Antibody Fv variants against a putative pterin-4-alpha-carbinolamine dehydratase

The target was a putative pterin-4-alpha-carbinolamine dehydratase: MPDLLSDGEIEKALKGMDGWSHDDVYHWLFKDFSFDNFGSAVTFVNRIAEIAEEMNHHPDILIFAYSSVKITTTTHDANGITNKDIALAESIEILISG

The starting template had a heavy chain (HC) and a light chain (LC), each numbered sequentially: VH: QVQLQESGPGLVKPSETLSLTCTVSGFSDDFYQVHWVRQAPGKGLEWLGVINLGGKTSYNTPFTSRLTISVDTSKNQFSLKLSSVTAADTAVYYCARQYLIYLQHWGQGTLVTVSS VL: EIVLTQSPDFQSVTPKEKVTITCRASQSVTSNLHWYQQKPDQSPKLLIKHASKLASGIPSRFSGSGSGTDFTLTINSLEAEDAATYYCQQILKRPSTFGQGTKLEIK

The two are predicted to dock like this:
């Protein structure tokens, strides 16, 4: 059974990840990212897809407004947020951070 | 195919500044980062820091006062400067390219000896 | 800072044996733990990514497992060319950290 995180555990994990939000009604973590152009947004999506395949944990990905990307993650079989969602969010931040 | 090559002086005097360059060849996108890792003779790997293409850096805590990592994207060059060196800074210095979230490509390393 | 502690520090092994190396993290890194192989006088080489995924070109005798804080690298039938030092790494939290290394020598 996946290790479902409490709201407190989620909030602690998000403290180090600027811009990530938790929807505690639908149990999603999500963040919007902005890029200079559509090509950069698509490249970002392709890198996230590769991470998701390697981790076997897949987010919802929306490209919108020309060069913005919304990433939404949850663990469906746990009906909530697990460490898989936190790891995915952290990996996305490491992909683009310094 | 991405390749990294470290270069710089192999000998540095104590109290001076160690200065290295990592030249990256091959095309990459806006989402790669270069890490610096060193290895003292007979010792393990020690992470020094990382820089992204926008110039944002993170440094390992013991090095925050002495270490500067920089990038010149027009030359595909990443630089490391470590000030006030001592014999403890003698090591093989590697640059490594982060692909996704792991260090996929490594340079061959360059030995820097700190000695009078 | 996340401390990675490998065990053992050193092991002398016989060809064809199964070898197990562990890496323990001081706090959860989920599955974001990577393994590198470093042969004498060579650069490190990515071996295992995301705890359990073989990097390209790595022989199937290598495998990795674990999540959270406890991770294992396994070599199912050791070959002479596997004599090397093995490192685990987490890059997820800054500063990134390596384990202290596990040196394997062939008897």
């Amino acid at each position: 059974m996946p290790d479902l995180l409490s709201d407190g555990e989620i909030e602690k994990a998000l403290k180090g990840m600027d811009g990530w939000s938790h929807d505690d009604v639908y149990h999603w973590l999500f963040k919007d990212f902005s890029f200079d152009n559509f090509g950069s947004a698509v490249t970002f999506v392709n890198r996230i897809a590769e991470i998701a395949e390697e981790m076997n944990h897949h987010p919802d990905i929306l490209i919108f407004a020309y060069s913005s990307v919304k990433i939404t993650t949850t663990t469906h079989d746990a009906n909530g947020i697990t460490n898989k969602d936190i790891a995915l969010a952290e990996s996305i931040e490491i992909l683009i951070s310094g | 195919q991405v390749q990294l090559q470290e270069s710089g002086p192999g000998l540095v005097k104590p109290s001076e500044t160690l200065s290295l360059t990592c030249t990256v060849s091959g095309f990459s996108d806006d989402f790669y980062q270069v890490h610096w890792v060193r290895q003292a003779p007979g010792k393990g790997l020690e992470w020094l820091g990382v820089i992204n293409l926008g110039g944002k850096t993170s440094y390992n805590t013991p090095f925050t006062s002495r270490l500067t990592i920089s990038v010149d994207t027009s030359k595909n060059q990443f630089s490391l400067k470590l000030s006030s060196v001592t014999a403890a800074d003698t090591a093989v210095y590697y640059c490594a390219r982060q692909y996704l979230i792991y260090l996929q490509h490594w340079g061959q390393g360059t030995l820097v000896t700190v000695s009078s | 800072e996340i401390v990675l502690t490998q065990s053992p520090d050193f092991q002398s092994v016989t060809p064809k044996e199964k070898v197990t190396i562990t890496c323990r993290a001081s706090q959860s890194v989920t599955s974001n733990l990577h393994w590198y192989q470093q042969k004498p006088d060579q650069s490190p080489k990515l071996l295992i990514k995301h705890a359990s995924k073989l990097a390209s070109g790595i022989p199937s005798r290598f495998s990795g497992s674990g999540s959270g804080t406890d991770f294992t690298l396994t070599i199912n039938s050791l070959e002479a060319e596997d004599a090397a030092t093995y490192y685990c790494q987490q890059i997820l939290k800054r500063p990134s950290t390596f384990g202290q290394g596990t040196k394997l020598e062939i008897k």

Every structure and effect reported here was predicted by computation rather than measured.

The first mutant combined HC N52I with LC N32D and was predicted to diminish binding greatly. In the template, HC N52 in CDR-H2 lay against target G98, and LC N32 in CDR-L1 hydrogen-bonded to target S91. The mutant could not be placed reliably on the target, so its contacts offered no explanation. An added carboxylate may be unwelcome on this glutamate-rich surface, but neither swap was tested alone, and both were dropped.

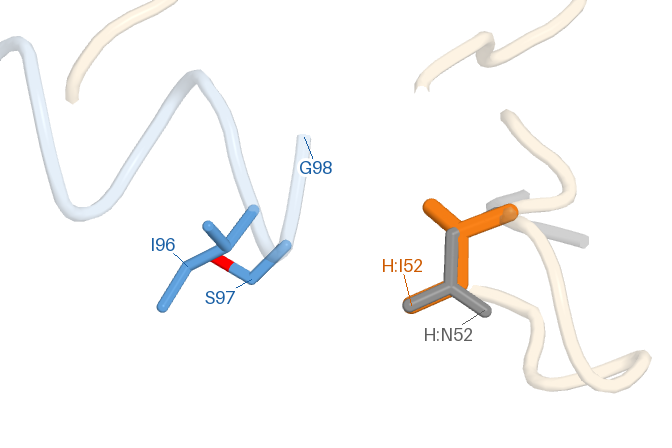
HC N52I is shown near target I96, S97 and G98, with the old side chain in gray, the new one in orange and target residues in blue. In every panel, a dashed line is a polar contact in that particular model; the text goes by what most predictions agree on, which may be fewer bonds.

Pairing HC D29Y with LC L92W left computed binding about the same. HC D29 in CDR-H1 had touched target T43 and formed a salt bridge with target R47, whereas the tyrosine found no lasting partner. In CDR-L3, LC L92 had rested on target E90; the tryptophan spread across target M17, E90, E93 and I94 and hydrogen-bonded to E90. A gain on one chain may have offset a loss on the other. The template was unchanged.

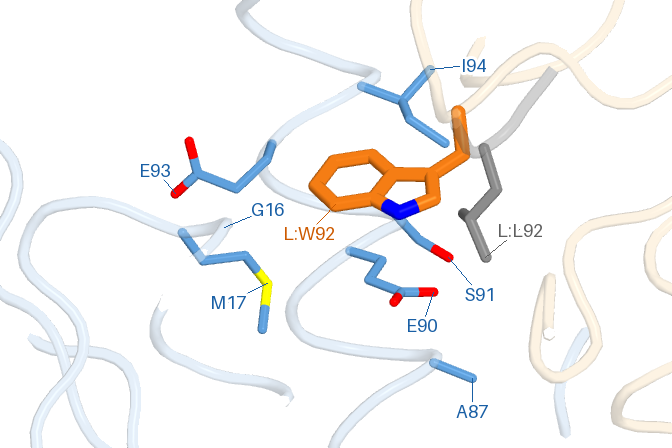
LC L92W is shown with nearby target residues, including M17, E90, E93 and I94.

The single swap HC I101V was computed to be favorable. This CDR-H3 residue sat against the helical target residues S91 and I94 both before and after, while LC T30 gained a hydrogen bond to target E90. Valine keeps the beta branch of isoleucine with one carbon fewer, which may have let the surrounding loops settle more comfortably on the helix. This mutant became the template.

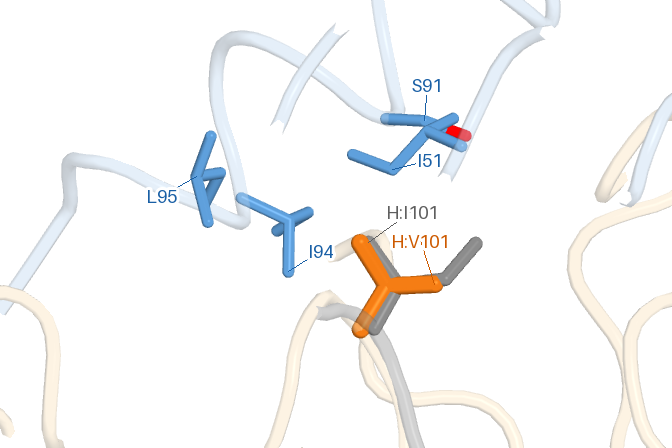
HC I101V is shown among target I51, S91, I94 and L95.

HC F31W together with LC H50R was computed to be strongly unfavorable and was not kept. HC F31 in CDR-H1 had nestled among target F35, T43, F44, L95 and I96, a largely hydrophobic patch. Tryptophan reached target R47 but lost F35 and T43, suggesting that the larger ring fitted poorly. In CDR-L2, the arginine replaced the histidine's hydrogen bond to target E54 with a salt bridge and also bonded to target S91. Elsewhere, HC S58 lost its hydrogen bond to the target G98 backbone. Either swap could have caused the decline.

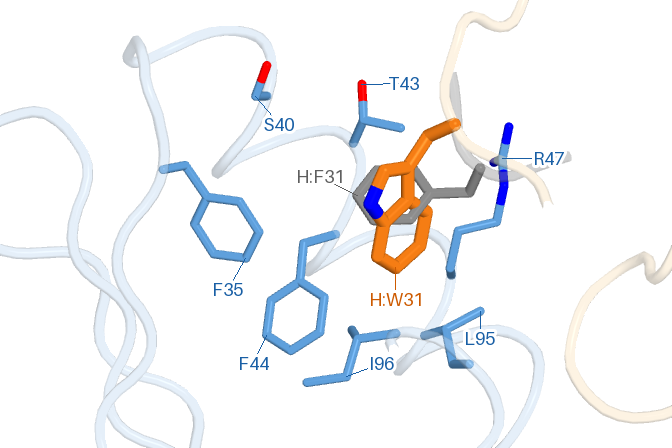
HC F31W is shown with target residues including F35, T43, F44, R47 and I96.

A mutant carrying HC V101L and LC L92T was predicted to diminish binding. The new HC leucine still met target S91 and I94, but the LC threonine only grazed target E90 and I94, both of which LC L92 had covered. The hydrogen bond from LC T30 to target E90 also disappeared. Extra bulk at HC 101 and reduced nonpolar surface at LC 92 were both plausible causes, and the template stood.

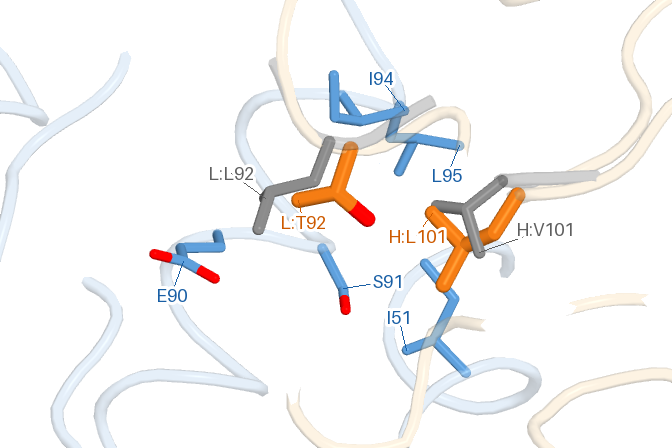
HC V101L and LC L92T are shown beside target I51, E90, S91, I94 and L95.

With HC F31T and LC I91M, predicted binding was essentially unchanged. The threonine made no persistent contact with the hydrophobic patch that HC F31 had occupied, and the methionine in CDR-L3 only brushed target I94, against which LC I91 had rested. The contacts did not explain why these losses were tolerated, but an aromatic ring at HC 31 appeared dispensable in this pairing. Neither swap was carried forward.

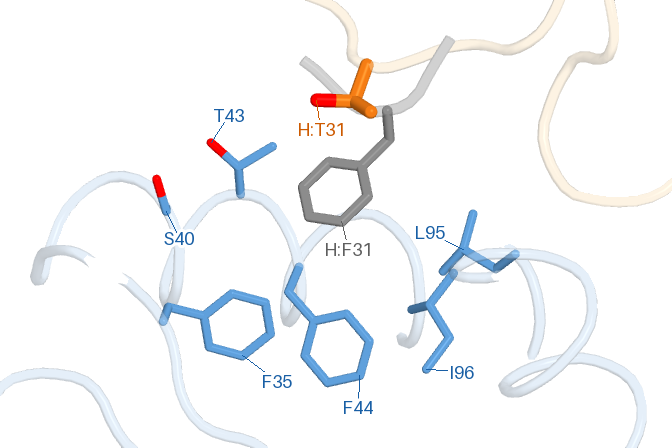
HC F31T is shown facing target F35, S40, T43, F44, L95 and I96.

On its own, HC Y99N was predicted to diminish binding sharply. The CDR-H3 tyrosine had both lain against target E50 and hydrogen-bonded to it. Asparagine lost these interactions and made only glancing contact with target R47. Although its amide can donate a hydrogen bond, it probably lacked the reach and flat surface that suited tyrosine to this glutamate. HC Y99 was retained.

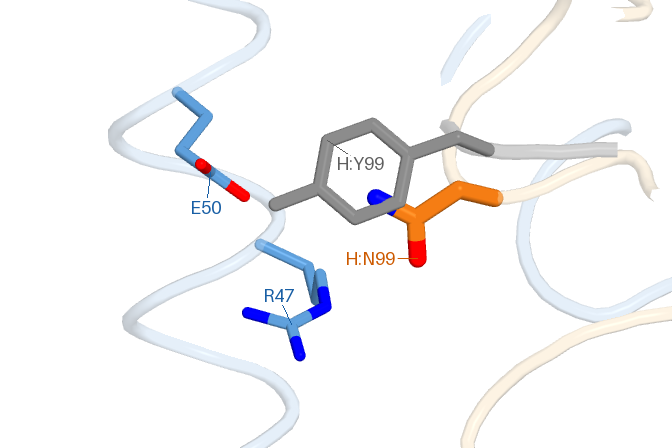
HC Y99N is shown next to target R47 and E50.

The framework swap LC K49R was computed to be unfavorable, so the lysine stayed. Both side chains contacted target E54 and formed a salt bridge with it, and the local contacts therefore did not account for the difference. Farther away, HC K56 and HC S58 lost contact with target G98, while LC K93 gained a salt bridge to target E90. The broader guanidinium group may have shifted how the Fv sat, despite conserving the charge.

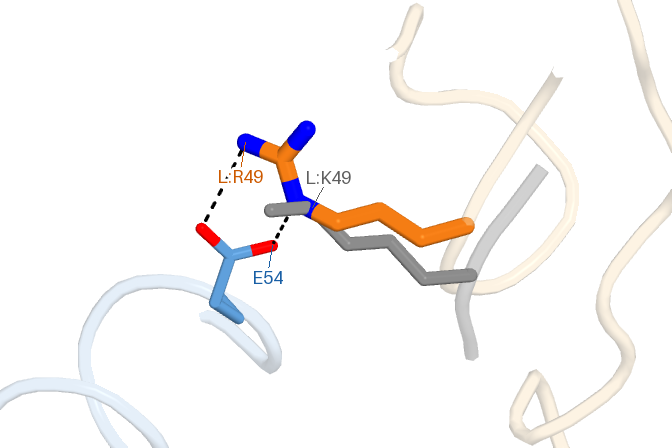
LC K49R is shown with target E54.

Introducing HC V101H alongside LC L92K was predicted to diminish binding. The histidine kept the valine's contacts, reached target I51 and hydrogen-bonded to target S91, and the lysine added a salt bridge to target E90. However, HC D29 parted from target T43, and HC S58 from the target G98 backbone. The new polar interactions may not have repaid the cost of burying larger, water-loving groups. The pair was set aside.

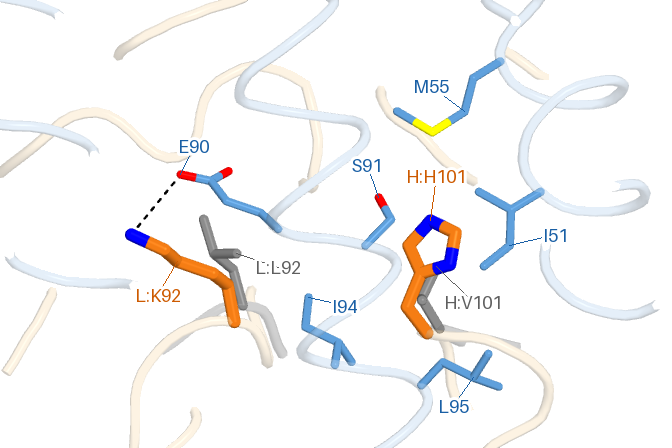
HC V101H and LC L92K are shown with target residues including I51, E90, S91 and I94.

The combination of HC D30E and LC T30L was predicted to boost binding. HC D30 in CDR-H1 had scarcely reached target S40, whereas glutamate, one methylene longer, lay against it and formed a hydrogen bond. In CDR-L1, leucine gave up the threonine's hydrogen bond to target E90 but extended the contact with target A87 to N83 and I86. Better reach at either position could explain the gain, and both swaps entered the template.

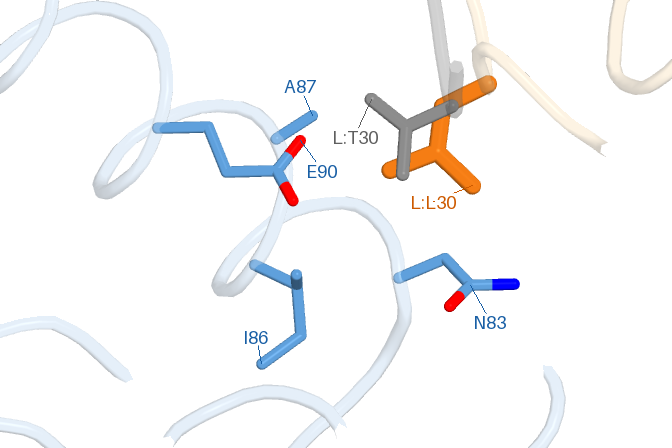
LC T30L is shown against target N83, I86, A87 and E90.

HC F31Y, made alone, was computed to be unfavorable. Compared with phenylalanine, the tyrosine lost target F35 and picked up target R47 and L95. Hydrogen bonds from HC Q33, N52 and K56 to the target's C-terminal backbone were also rearranged or lost. Tryptophan had likewise traded target F35 for R47, suggesting that the patch had little room for anything larger than phenylalanine, which remained in the template.

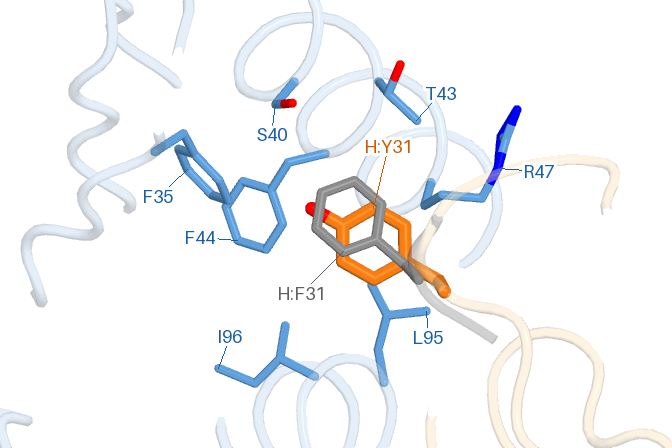
HC F31Y is shown amid target residues including F35, F44, R47, L95 and I96.

The swap LC H50I was computed to be roughly neutral. Isoleucine preserved the histidine's contacts with target E54 and M55 but could not hydrogen-bond to E54, and the bond from LC N32 to target S91 was lost as well. Filling the space beside target E54 and M55 may thus have mattered more than polar bonding at this position. The template kept its histidine.

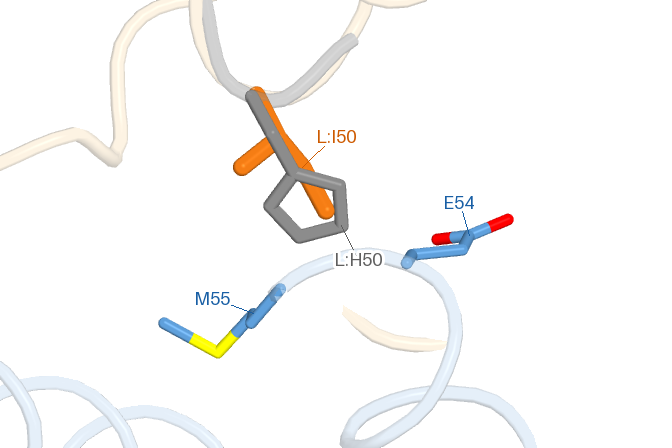
LC H50I is shown beside target E54 and M55.

Together, HC L100I and LC L30S were predicted to diminish binding substantially. HC L100 in CDR-H3 had spanned target R47, E50 and I51, but isoleucine, which branches closer to the backbone, no longer reached R47. The LC serine lost target N83 and I86 and only skimmed A87. Both swaps thinned the packing against the target's helices, a likely cause of the drop, although their shares could not be separated. Both leucines were kept.

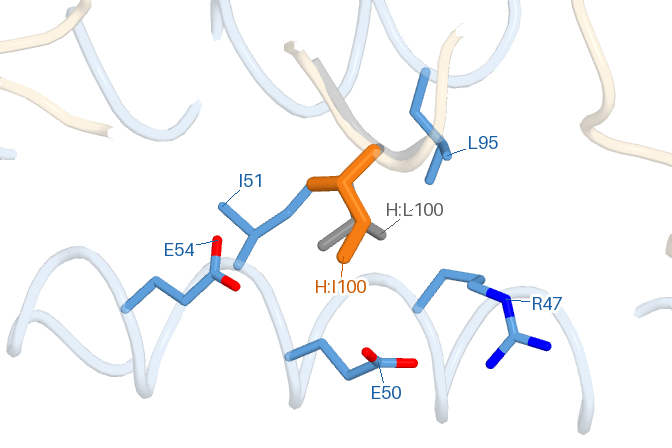
HC L100I is shown with target R47, E50, I51, E54 and L95.

A mutant with HC E30S and HC Y102H was computed to be unfavorable and was not adopted. The short serine lost the glutamate's hydrogen bond to target S40 and hardly met that residue. In CDR-H3, HC Y102 had leaned on target E54 and hydrogen-bonded to it, whereas histidine held no stable contact. Both replacements could form hydrogen bonds in principle, so insufficient length was a plausible problem at either site.

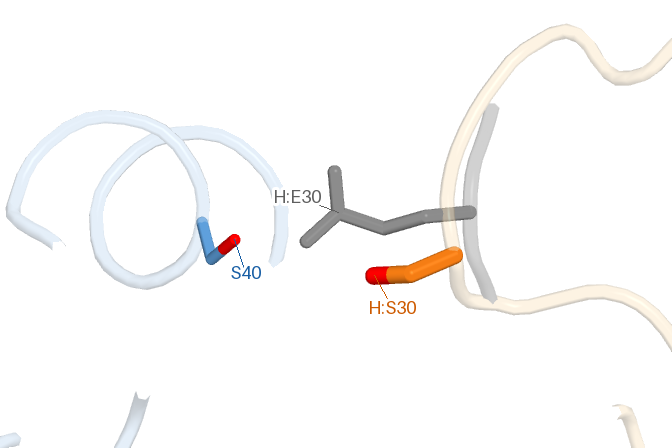
HC E30S is shown near target S40.

Combining HC S58T with LC I91S was predicted to boost binding, and both swaps were carried forward. The CDR-H2 threonine kept the serine's hydrogen bond to the target G98 backbone, and LC 91 had only marginal contact with target I94 before and after. A hydrogen bond to the target S97 backbone passed from HC K56 to HC N52. These small differences did not clearly explain the gain or assign it to one swap.

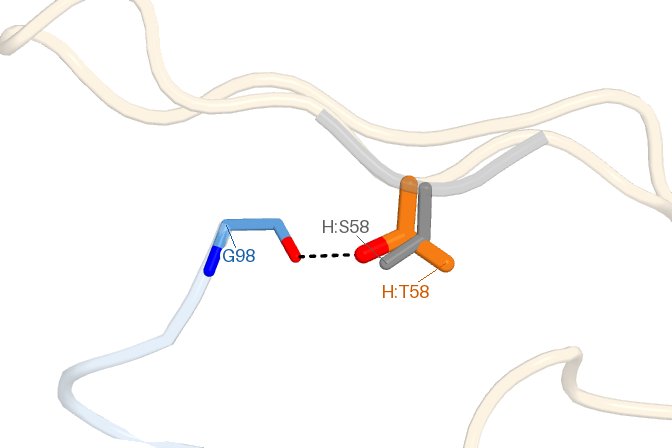
HC S58T is shown with target G98.

The best design overall carried HC D30E, S58T and I101V with LC T30L and I91S, which together were predicted to boost binding greatly over the start. Its sequence was: VH: QVQLQESGPGLVKPSETLSLTCTVSGFSDEFYQVHWVRQAPGKGLEWLGVINLGGKTTYNTPFTSRLTISVDTSKNQFSLKLSSVTAADTAVYYCARQYLVYLQHWGQGTLVTVSS VL: EIVLTQSPDFQSVTPKEKVTITCRASQSVLSNLHWYQQKPDQSPKLLIKHASKLASGIPSRFSGSGSGTDFTLTINSLEAEDAATYYCQQSLKRPSTFGQGTKLEIK

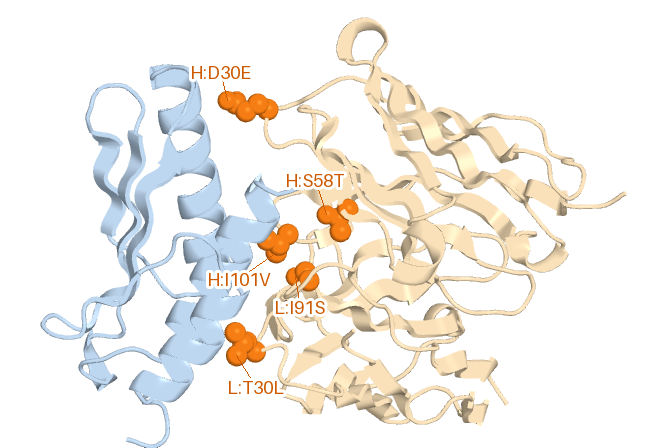
The whole final complex is shown with the target in pale blue, the binder in pale orange and the side chains that differ from the start as orange spheres.

Overall, the predictions favored a binder that met the target's helices with closely fitted aliphatic side chains and its glutamates with long hydrogen-bond donors or positive charges. Single swaps gave the clearest preferences: tyrosine at HC 99 for target E50, compact valine at HC 101 for target S91 and I94, lysine at LC 49 for target E54, and phenylalanine over tyrosine at HC 31 for the patch around target F35 and F44. Paired swaps supported, less directly, leucines at HC 100, LC 30 and LC 92, glutamate at HC 30 for target S40, and tyrosine at HC 102 for target E54. In the confidently modelled final interface, polar side chains at HC Q33, N52, T58 and Q98 and at LC R94 also held the backbone of the target's C-terminal stretch, from I94 to G98.

The predictions argued against enlarging HC 31 or HC 101, shortening the side chains that reached target S40, E50, E54 or I86, and replacing the asparagines at HC 52 and LC 32 together with isoleucine and aspartate. Mutants that added a salt bridge at LC 50 or LC 92 still fared worse, so side-chain length and shape appeared to be better guides to predicted binding than extra charge pairing.